Redesigning a minibinder against a bacterial short chain dehydrogenase

The target is a bacterial short chain dehydrogenase, with this sequence: MVPAGDLTDALWERVIAVNTTGPMRTIRKSLPIFIEKGNGVIINVTSVGGLNGSRAGAAYTASKHAVIGLTKNVGFQYTLKGIRCNAIAPGGVETNIGTTMSEPNAFGLERAISGSANNPRTGKPEEIATVALFLASDDASFVNGAVITADAGWTAY

The starting design is an 85-residue minibinder: QSLYIAKPIKNKEGILAFVAITDEGQMLVFLLRLTKEEEKILENFSGDDLQKASIKIVYENIIKAFPDPDDVSYVLDLFDDELLN

All the structures and binding effects described here are computed predictions, and none has been measured.

In the first step, the binder is altered by mutating Glu24 to Asp. Its predicted grip on the target stays about as it was. Glu24 sits in a binder loop and forms a salt bridge with the target's Arg14. Aspartate keeps the charge but is one carbon shorter, and it finds no lasting partner, which suggests that this bridge contributes little. The starting design remains the parent, the best design so far and the one on which the next mutation is made.

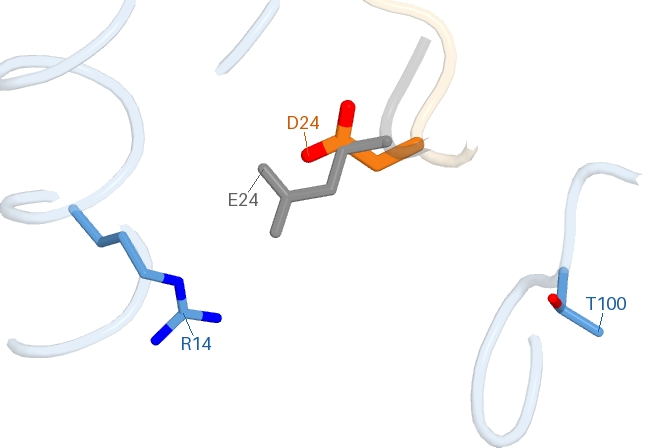
Glu24 to Asp, with the old side chain in gray, the new one in orange and the target's Arg14 and Thr100 in blue. Throughout, dashed lines are the polar contacts of just the one model drawn; the text counts only contacts that most of the models share.

Judged against the parent, Tyr4 to His together with Asp71 to Asn weakens predicted binding. Tyr4, on the binder's first strand, lies against the target's Thr95, Asn96, Ile97 and Pro125. The smaller histidine keeps only Asn96, to which it makes a hydrogen bond. On the binder's third helix, neutral Asn71 still touches the target's Lys29 but cannot form the salt bridge that aspartate did. The binder's Tyr74 also loses its hydrogen bond to the target's Thr26. Either mutation could be responsible, and neither is kept.

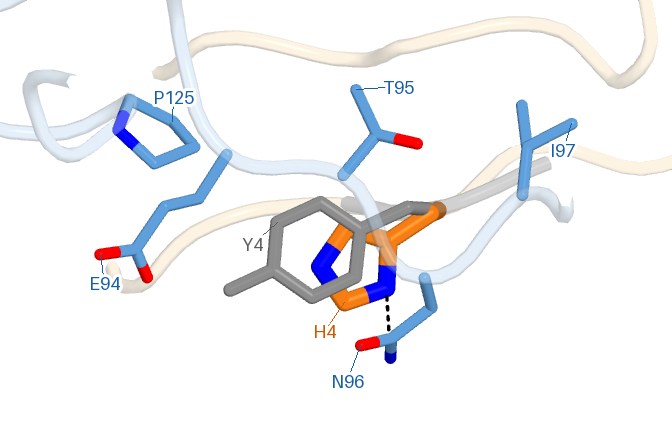
Tyr4 to His, shown with the target's Thr95, Asn96, Ile97 and Pro125.

Next comes Asp71 to Trp alone, and the prediction is worse than for the parent. The bulky indole leaves the target's Lys29 and settles against Thr26, while the binder's Tyr74 again loses its hydrogen bond to that threonine. The binder's Asp68 picks up a salt bridge with Lys29, apparently without making up the difference. An acid at position 71 seems to suit this spot beside a lysine better than a large ring does, and Asp71 stays.

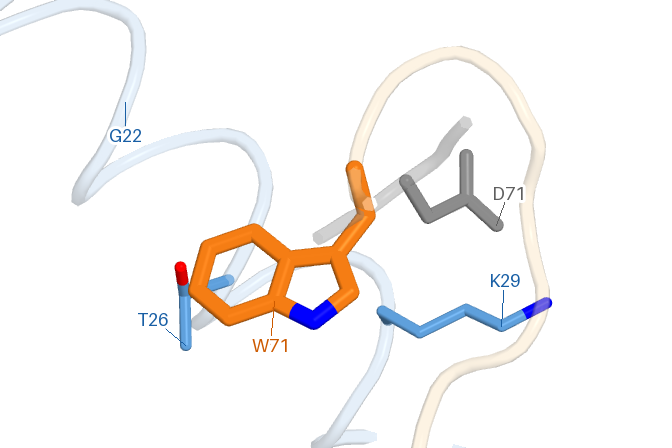
Asp71 to Trp, shown with the target's Gly22, Thr26 and Lys29.

Changing the binder's Phe66 to Leu loosens its modelled hold on the target. From its loop, Phe66 rests against the target's Lys29, whose long hydrocarbon stem can make a good partner for a flat ring. Leucine only grazes it, and the binder's Tyr74 loses both its packing against the target's Gly22 and its hydrogen bond to Thr26. The ring may help seat this whole side of the binder against the target helix. The parent keeps it.

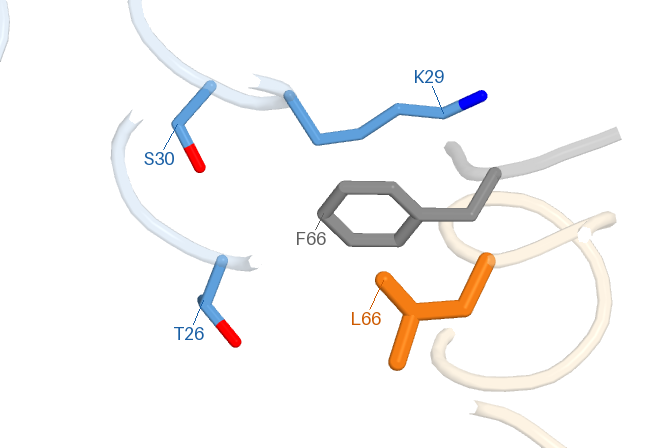
Phe66 to Leu, shown with the target's Thr26, Lys29 and Ser30.

Compared with the parent, Asp23 to Asn brings no real change in expected binding. Asp23 is in a binder loop whose backbone makes a hydrogen bond to the backbone of the target's Thr100. With asparagine that bond is gone, and the residue just brushes the target's Ile97 and Thr99. Neither the charge nor the bond appears essential in this design, but with nothing gained the mutation is set aside.

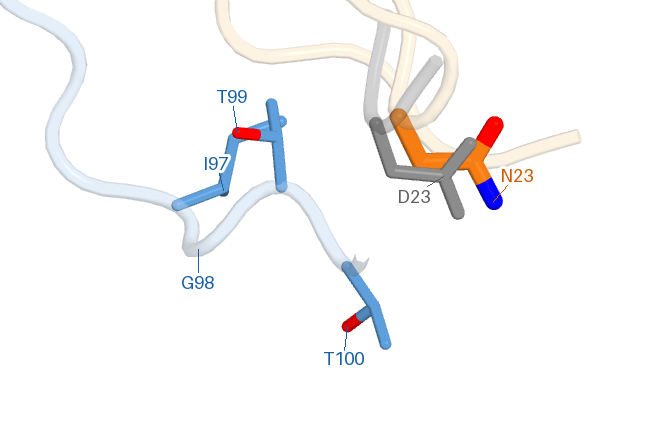
Asp23 to Asn, shown with the target loop from Ile97 to Thr100.

With Tyr4 to Leu, the computed result is about level with the parent. Leucine holds on to the target's Thr95 but gives up Asn96, Ile97 and Pro125. Elsewhere, the binder's Ala6 gains contact with the target's Glu126 and its Leu31 with the target's Leu133, while the salt bridge from Glu24 disappears. These shifts may offset one another, or the broad footprint of the tyrosine may simply matter little. Tyr4 stays.

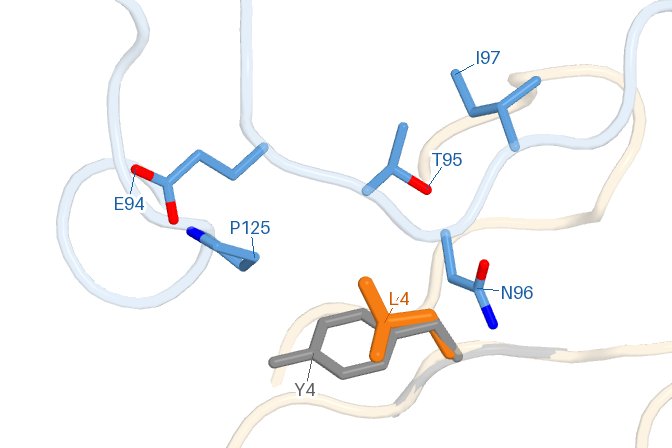
Tyr4 to Leu, shown with the target's Thr95, Asn96, Ile97 and Pro125.

The binder is then altered by Tyr4 to Phe, which leaves its predicted grip much the same. Phenylalanine is tyrosine without the hydroxyl, and it covers the same target residues: Thr95, Asn96, Ile97 and Pro125. In this parent, the hydroxyl seems to add nothing. The mutation is not carried forward.

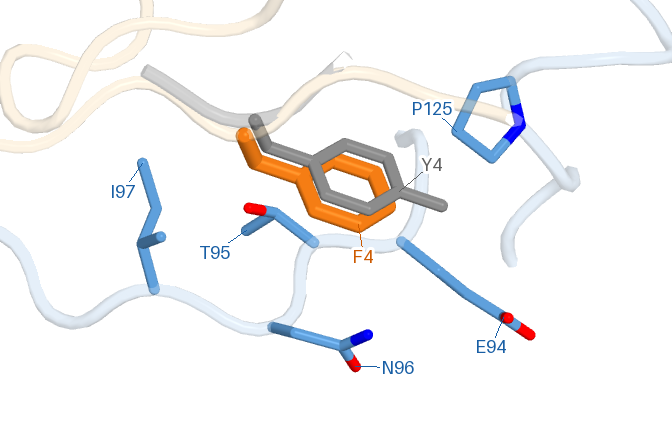
Tyr4 to Phe, shown with the target's Thr95, Asn96, Ile97 and Pro125.

Judged against the parent, Ile9 to Leu together with Ile21 to Phe improves predicted binding. On the binder's third strand, Ile21 touches only the target's Pro125, whereas phenylalanine also reaches Val93 and Thr95 in a neighboring target loop. The binder's Tyr4 lets go of Thr95 and Pro125 as this happens. On the second strand, Leu9 keeps the contact with the target's Leu133 and trades Ala129 and Thr130 for Glu126. A larger ring covering more nonpolar surface is a plausible source of the gain, though the two mutations are not tested apart. Both go into the new parent.

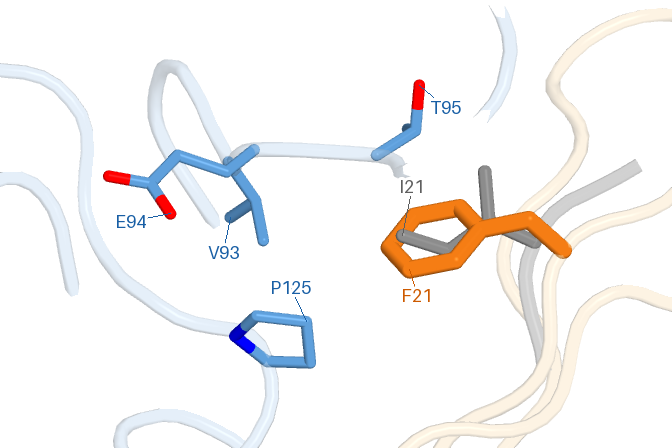
Ile21 to Phe, shown with the target's Val93, Glu94, Thr95 and Pro125.

For Tyr74 to Trp, the prediction comes out equivalent to this parent. Tyr74, on the binder's third helix, makes a hydrogen bond to the target's Thr26, while tryptophan lacks the hydroxyl and makes only glancing contact there. That bond also vanished in several earlier designs with weaker predicted binding, but this result suggests that its loss alone does not explain them. Tyr74 is retained.

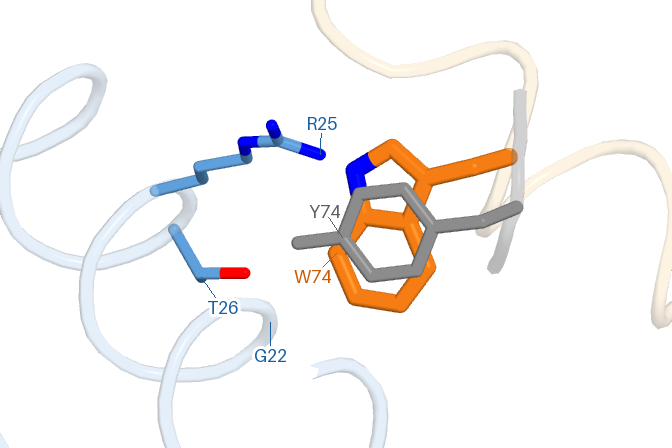
Tyr74 to Trp, shown with the target's Gly22, Arg25 and Thr26.

Mutating the binder's Ile15 to Val loosens the expected grip. From the third strand, isoleucine spans the target's Leu133, Ala136 and Ser137, where a helix ends and a loop begins. Valine, one carbon smaller, reaches only Leu133, and the binder's nearby Glu13 loses its contacts with the target's Asp138. The extra reach of isoleucine probably helps fill this edge of the interface, so Ile15 stays.

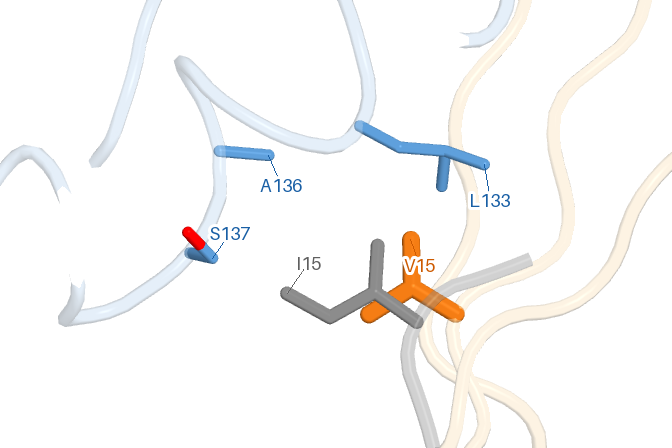
Ile15 to Val, shown with the target's Leu133, Ala136 and Ser137.

Relative to the parent, Asn11 to Ile combined with Glu24 to Pro greatly diminishes predicted binding. Asn11, on the binder's second strand, lies against the target's Leu133. Isoleucine might seem a natural partner for a leucine, yet it makes no stable contact, and the binder's Leu9 comes away from Leu133 too. Pro24 loses the salt bridge to the target's Arg14, but so did aspartate, at no clear cost. The damage more likely comes from the disturbed packing around Leu133 or from proline restricting the loop's backbone, and this step cannot tell which. Both mutations are dropped.

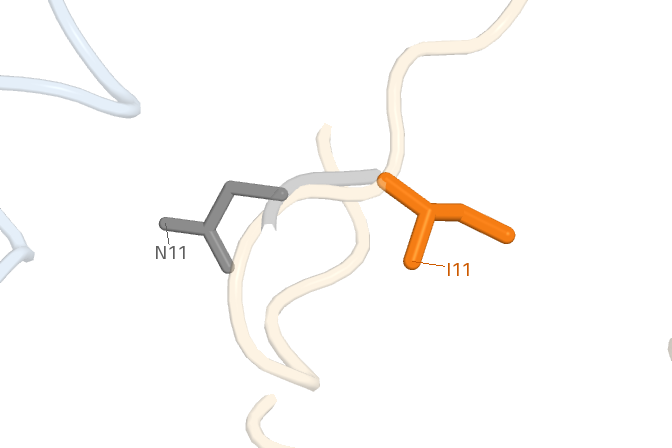
Asn11 to Ile, with the old binder laid onto the new pose and no target residue near enough to be drawn.

Pairing Leu31 to Met with Asp71 to Glu gives a computed outcome on a par with the parent. On the binder's fourth strand, methionine touches the same nonpolar target residues as leucine: Ile43, Ala132 and Ala136. Glu71 preserves both the packing and the salt bridge with the target's Lys29. Each mutation conserves the chemistry of its position, and the result fits the idea that position 71 benefits from a negative charge. The parent is unchanged.

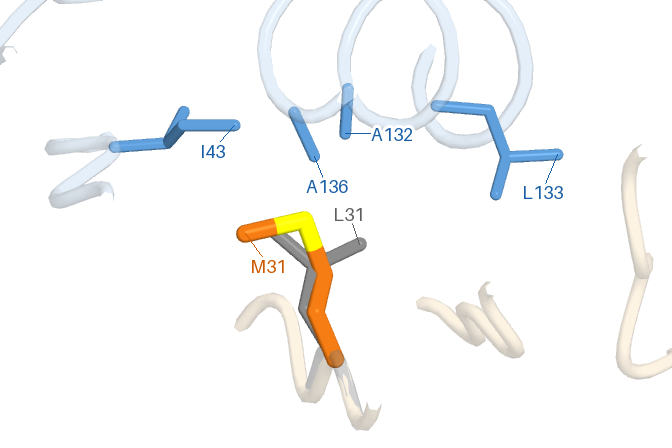
Leu31 to Met, shown with the target's Ile43, Ala132, Leu133 and Ala136.

The binder is next altered by Glu13 to Asp, and its predicted grip tightens. Glu13, in a binder loop, lies against the target's Ser137 and Asp138 and makes a hydrogen bond to the backbone of Asp138. That also puts its negative charge close to those of the target's Asp138 and Asp139. The shorter aspartate gives up these contacts and only skims Ser137, so relief from repulsion probably outweighs the lost bond. Farther off, the binder's Ala17 gains the target's Ala129, and its Asp23 touches Ile97 and regains the backbone bond to Thr100. The design with Asp13 becomes the parent.

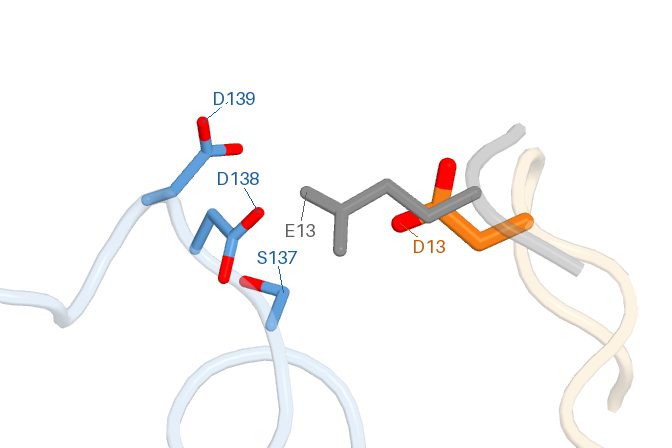
Glu13 to Asp, shown with the target's Ser137, Asp138 and Asp139.

Judged against this parent, Phe21 to Asn sharply reduces modelled binding. The small, polar amide keeps the target's Thr95 but loses Val93 and Pro125, the hydrophobic residues that the ring covered. The binder's Leu9 and Ala17 also part from the target's Ala129, and the backbone bond at Asp23 breaks. As a single mutation, this is good evidence that position 21 needs nonpolar bulk, and Phe21 stays.

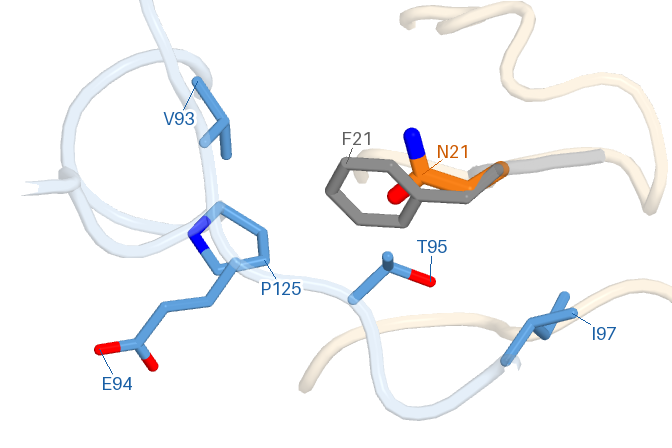
Phe21 to Asn, shown with the target's Val93, Thr95, Ile97 and Pro125.

With Met27 to Asp and Phe66 to Lys together, the prediction is far worse than for the parent. Met27 extends from the binder's fourth strand into a hydrophobic patch formed by the target's Val45, Pro90, Val93 and Ile128. Aspartate is short and charged, a poor match for such a surface, and it scarcely reaches Val45 and Pro90. Lys66 abandons the ring's contacts with the target's Thr26 and Lys29, perhaps repelled by the latter. Both mutations could plausibly hurt, their shares are unknown, and neither is kept.

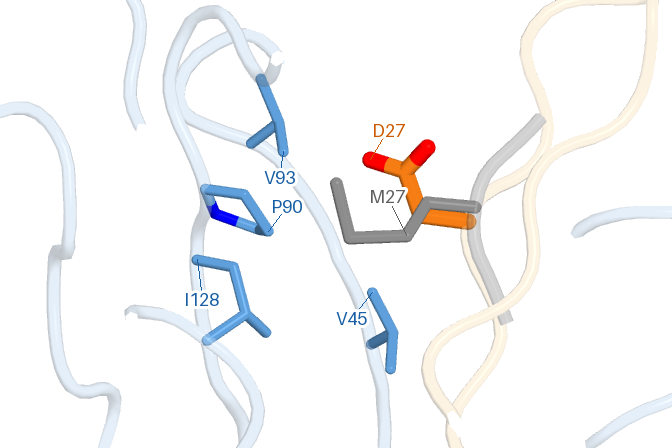
Met27 to Asp, shown with the target's Val45, Pro90, Val93 and Ile128.

Altering the binder by Tyr4 to Phe and Asp13 to Glu greatly loosens its expected hold. Phe4 still lies against the target's Asn96 and Ile97, but it cannot make the hydrogen bond to Asn96 that tyrosine forms in this parent. Glu13 recovers its bond to the backbone of the target's Asp138 and brings its charge back beside Asp138 and Asp139, while the contacts that the binder's Ala17 and Asp23 had gained disappear. The earlier single mutations point toward Glu13 as a cause, although the tyrosine hydroxyl may matter more now that it has a partner. The parent keeps Tyr4 and Asp13.

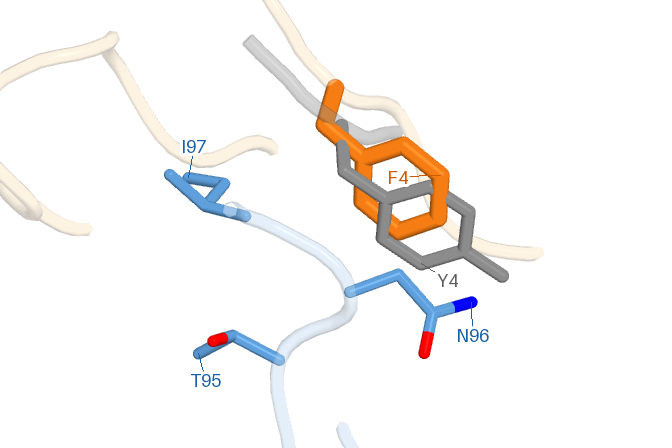
Tyr4 to Phe, shown with the target's Thr95, Asn96 and Ile97.

Against the parent, Glu24 to Arg makes no appreciable difference to predicted binding. Reversing the charge removes the salt bridge with the target's Arg14, and the new side chain just brushes Arg14 and Thr99. As with aspartate at this position, the bridge looks dispensable, perhaps because a loop side chain can turn toward water. The mutation is not adopted.

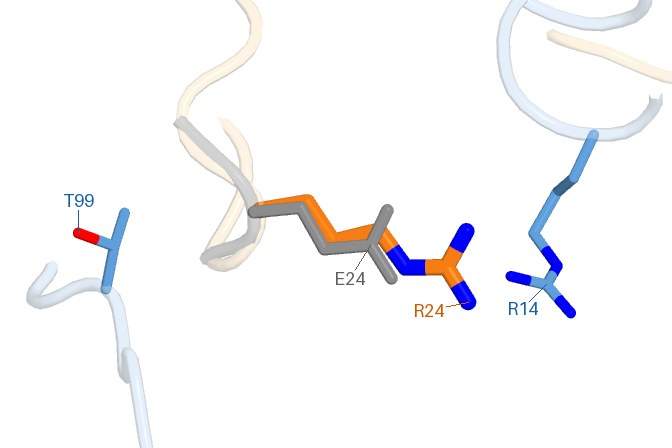
Glu24 to Arg, shown with the target's Arg14 and Thr99.

The best design overall carries Ile9 to Leu, Glu13 to Asp and Ile21 to Phe. It is predicted to bind far better than the starting design, and its interface is modelled with confidence.

Its sequence is: QSLYIAKPLKNKDGILAFVAFTDEGQMLVFLLRLTKEEEKILENFSGDDLQKASIKIVYENIIKAFPDPDDVSYVLDLFDDELLN

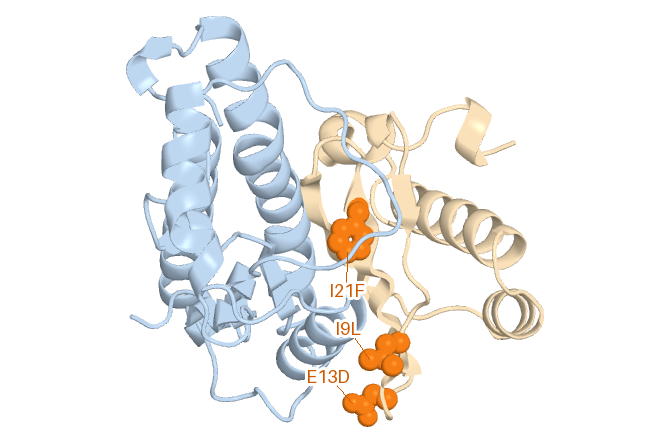
The whole final complex, with the target in pale blue, the binder in pale orange and the side chains that differ from the start as orange spheres.

For this target, the predictions favor a binder that lays nonpolar side chains from its strands across the helix running from Pro125 to Ala136 and the hydrophobic surface beside it. The clearest preference is for a large hydrophobic residue at binder position 21, where phenylalanine covers the target's Val93, Thr95 and Pro125. Binder position 15, next to the target's Leu133, does better with isoleucine than with valine. The binder's Met27 fills the patch around the target's Val45 and Pro90 and is probably best left nonpolar, though it was only changed as part of a pair. The binder's Leu9, Asn11, Ala17, Val19 and Val29 complete this face.

Around the target's Lys29, the predictions favor an aromatic ring at binder position 66 and an acid at 71. Near the target's Asp138 and Asp139, they favor the short aspartate at binder position 13 over a glutamate that reaches toward those like charges. There is more freedom at binder positions 4, 23, 24 and 74, each of which tolerates at least one substitution, although Tyr4 is the cautious choice once it bonds to the target's Asn96. What the predictions argue against is shrinking the nonpolar side chains that carry the interface, putting polar or charged groups on the hydrophobic patch, and crowding the target's acidic loop with negative charge. Proline at binder position 24 and isoleucine at 11 also call for care, since together they bring a large predicted loss.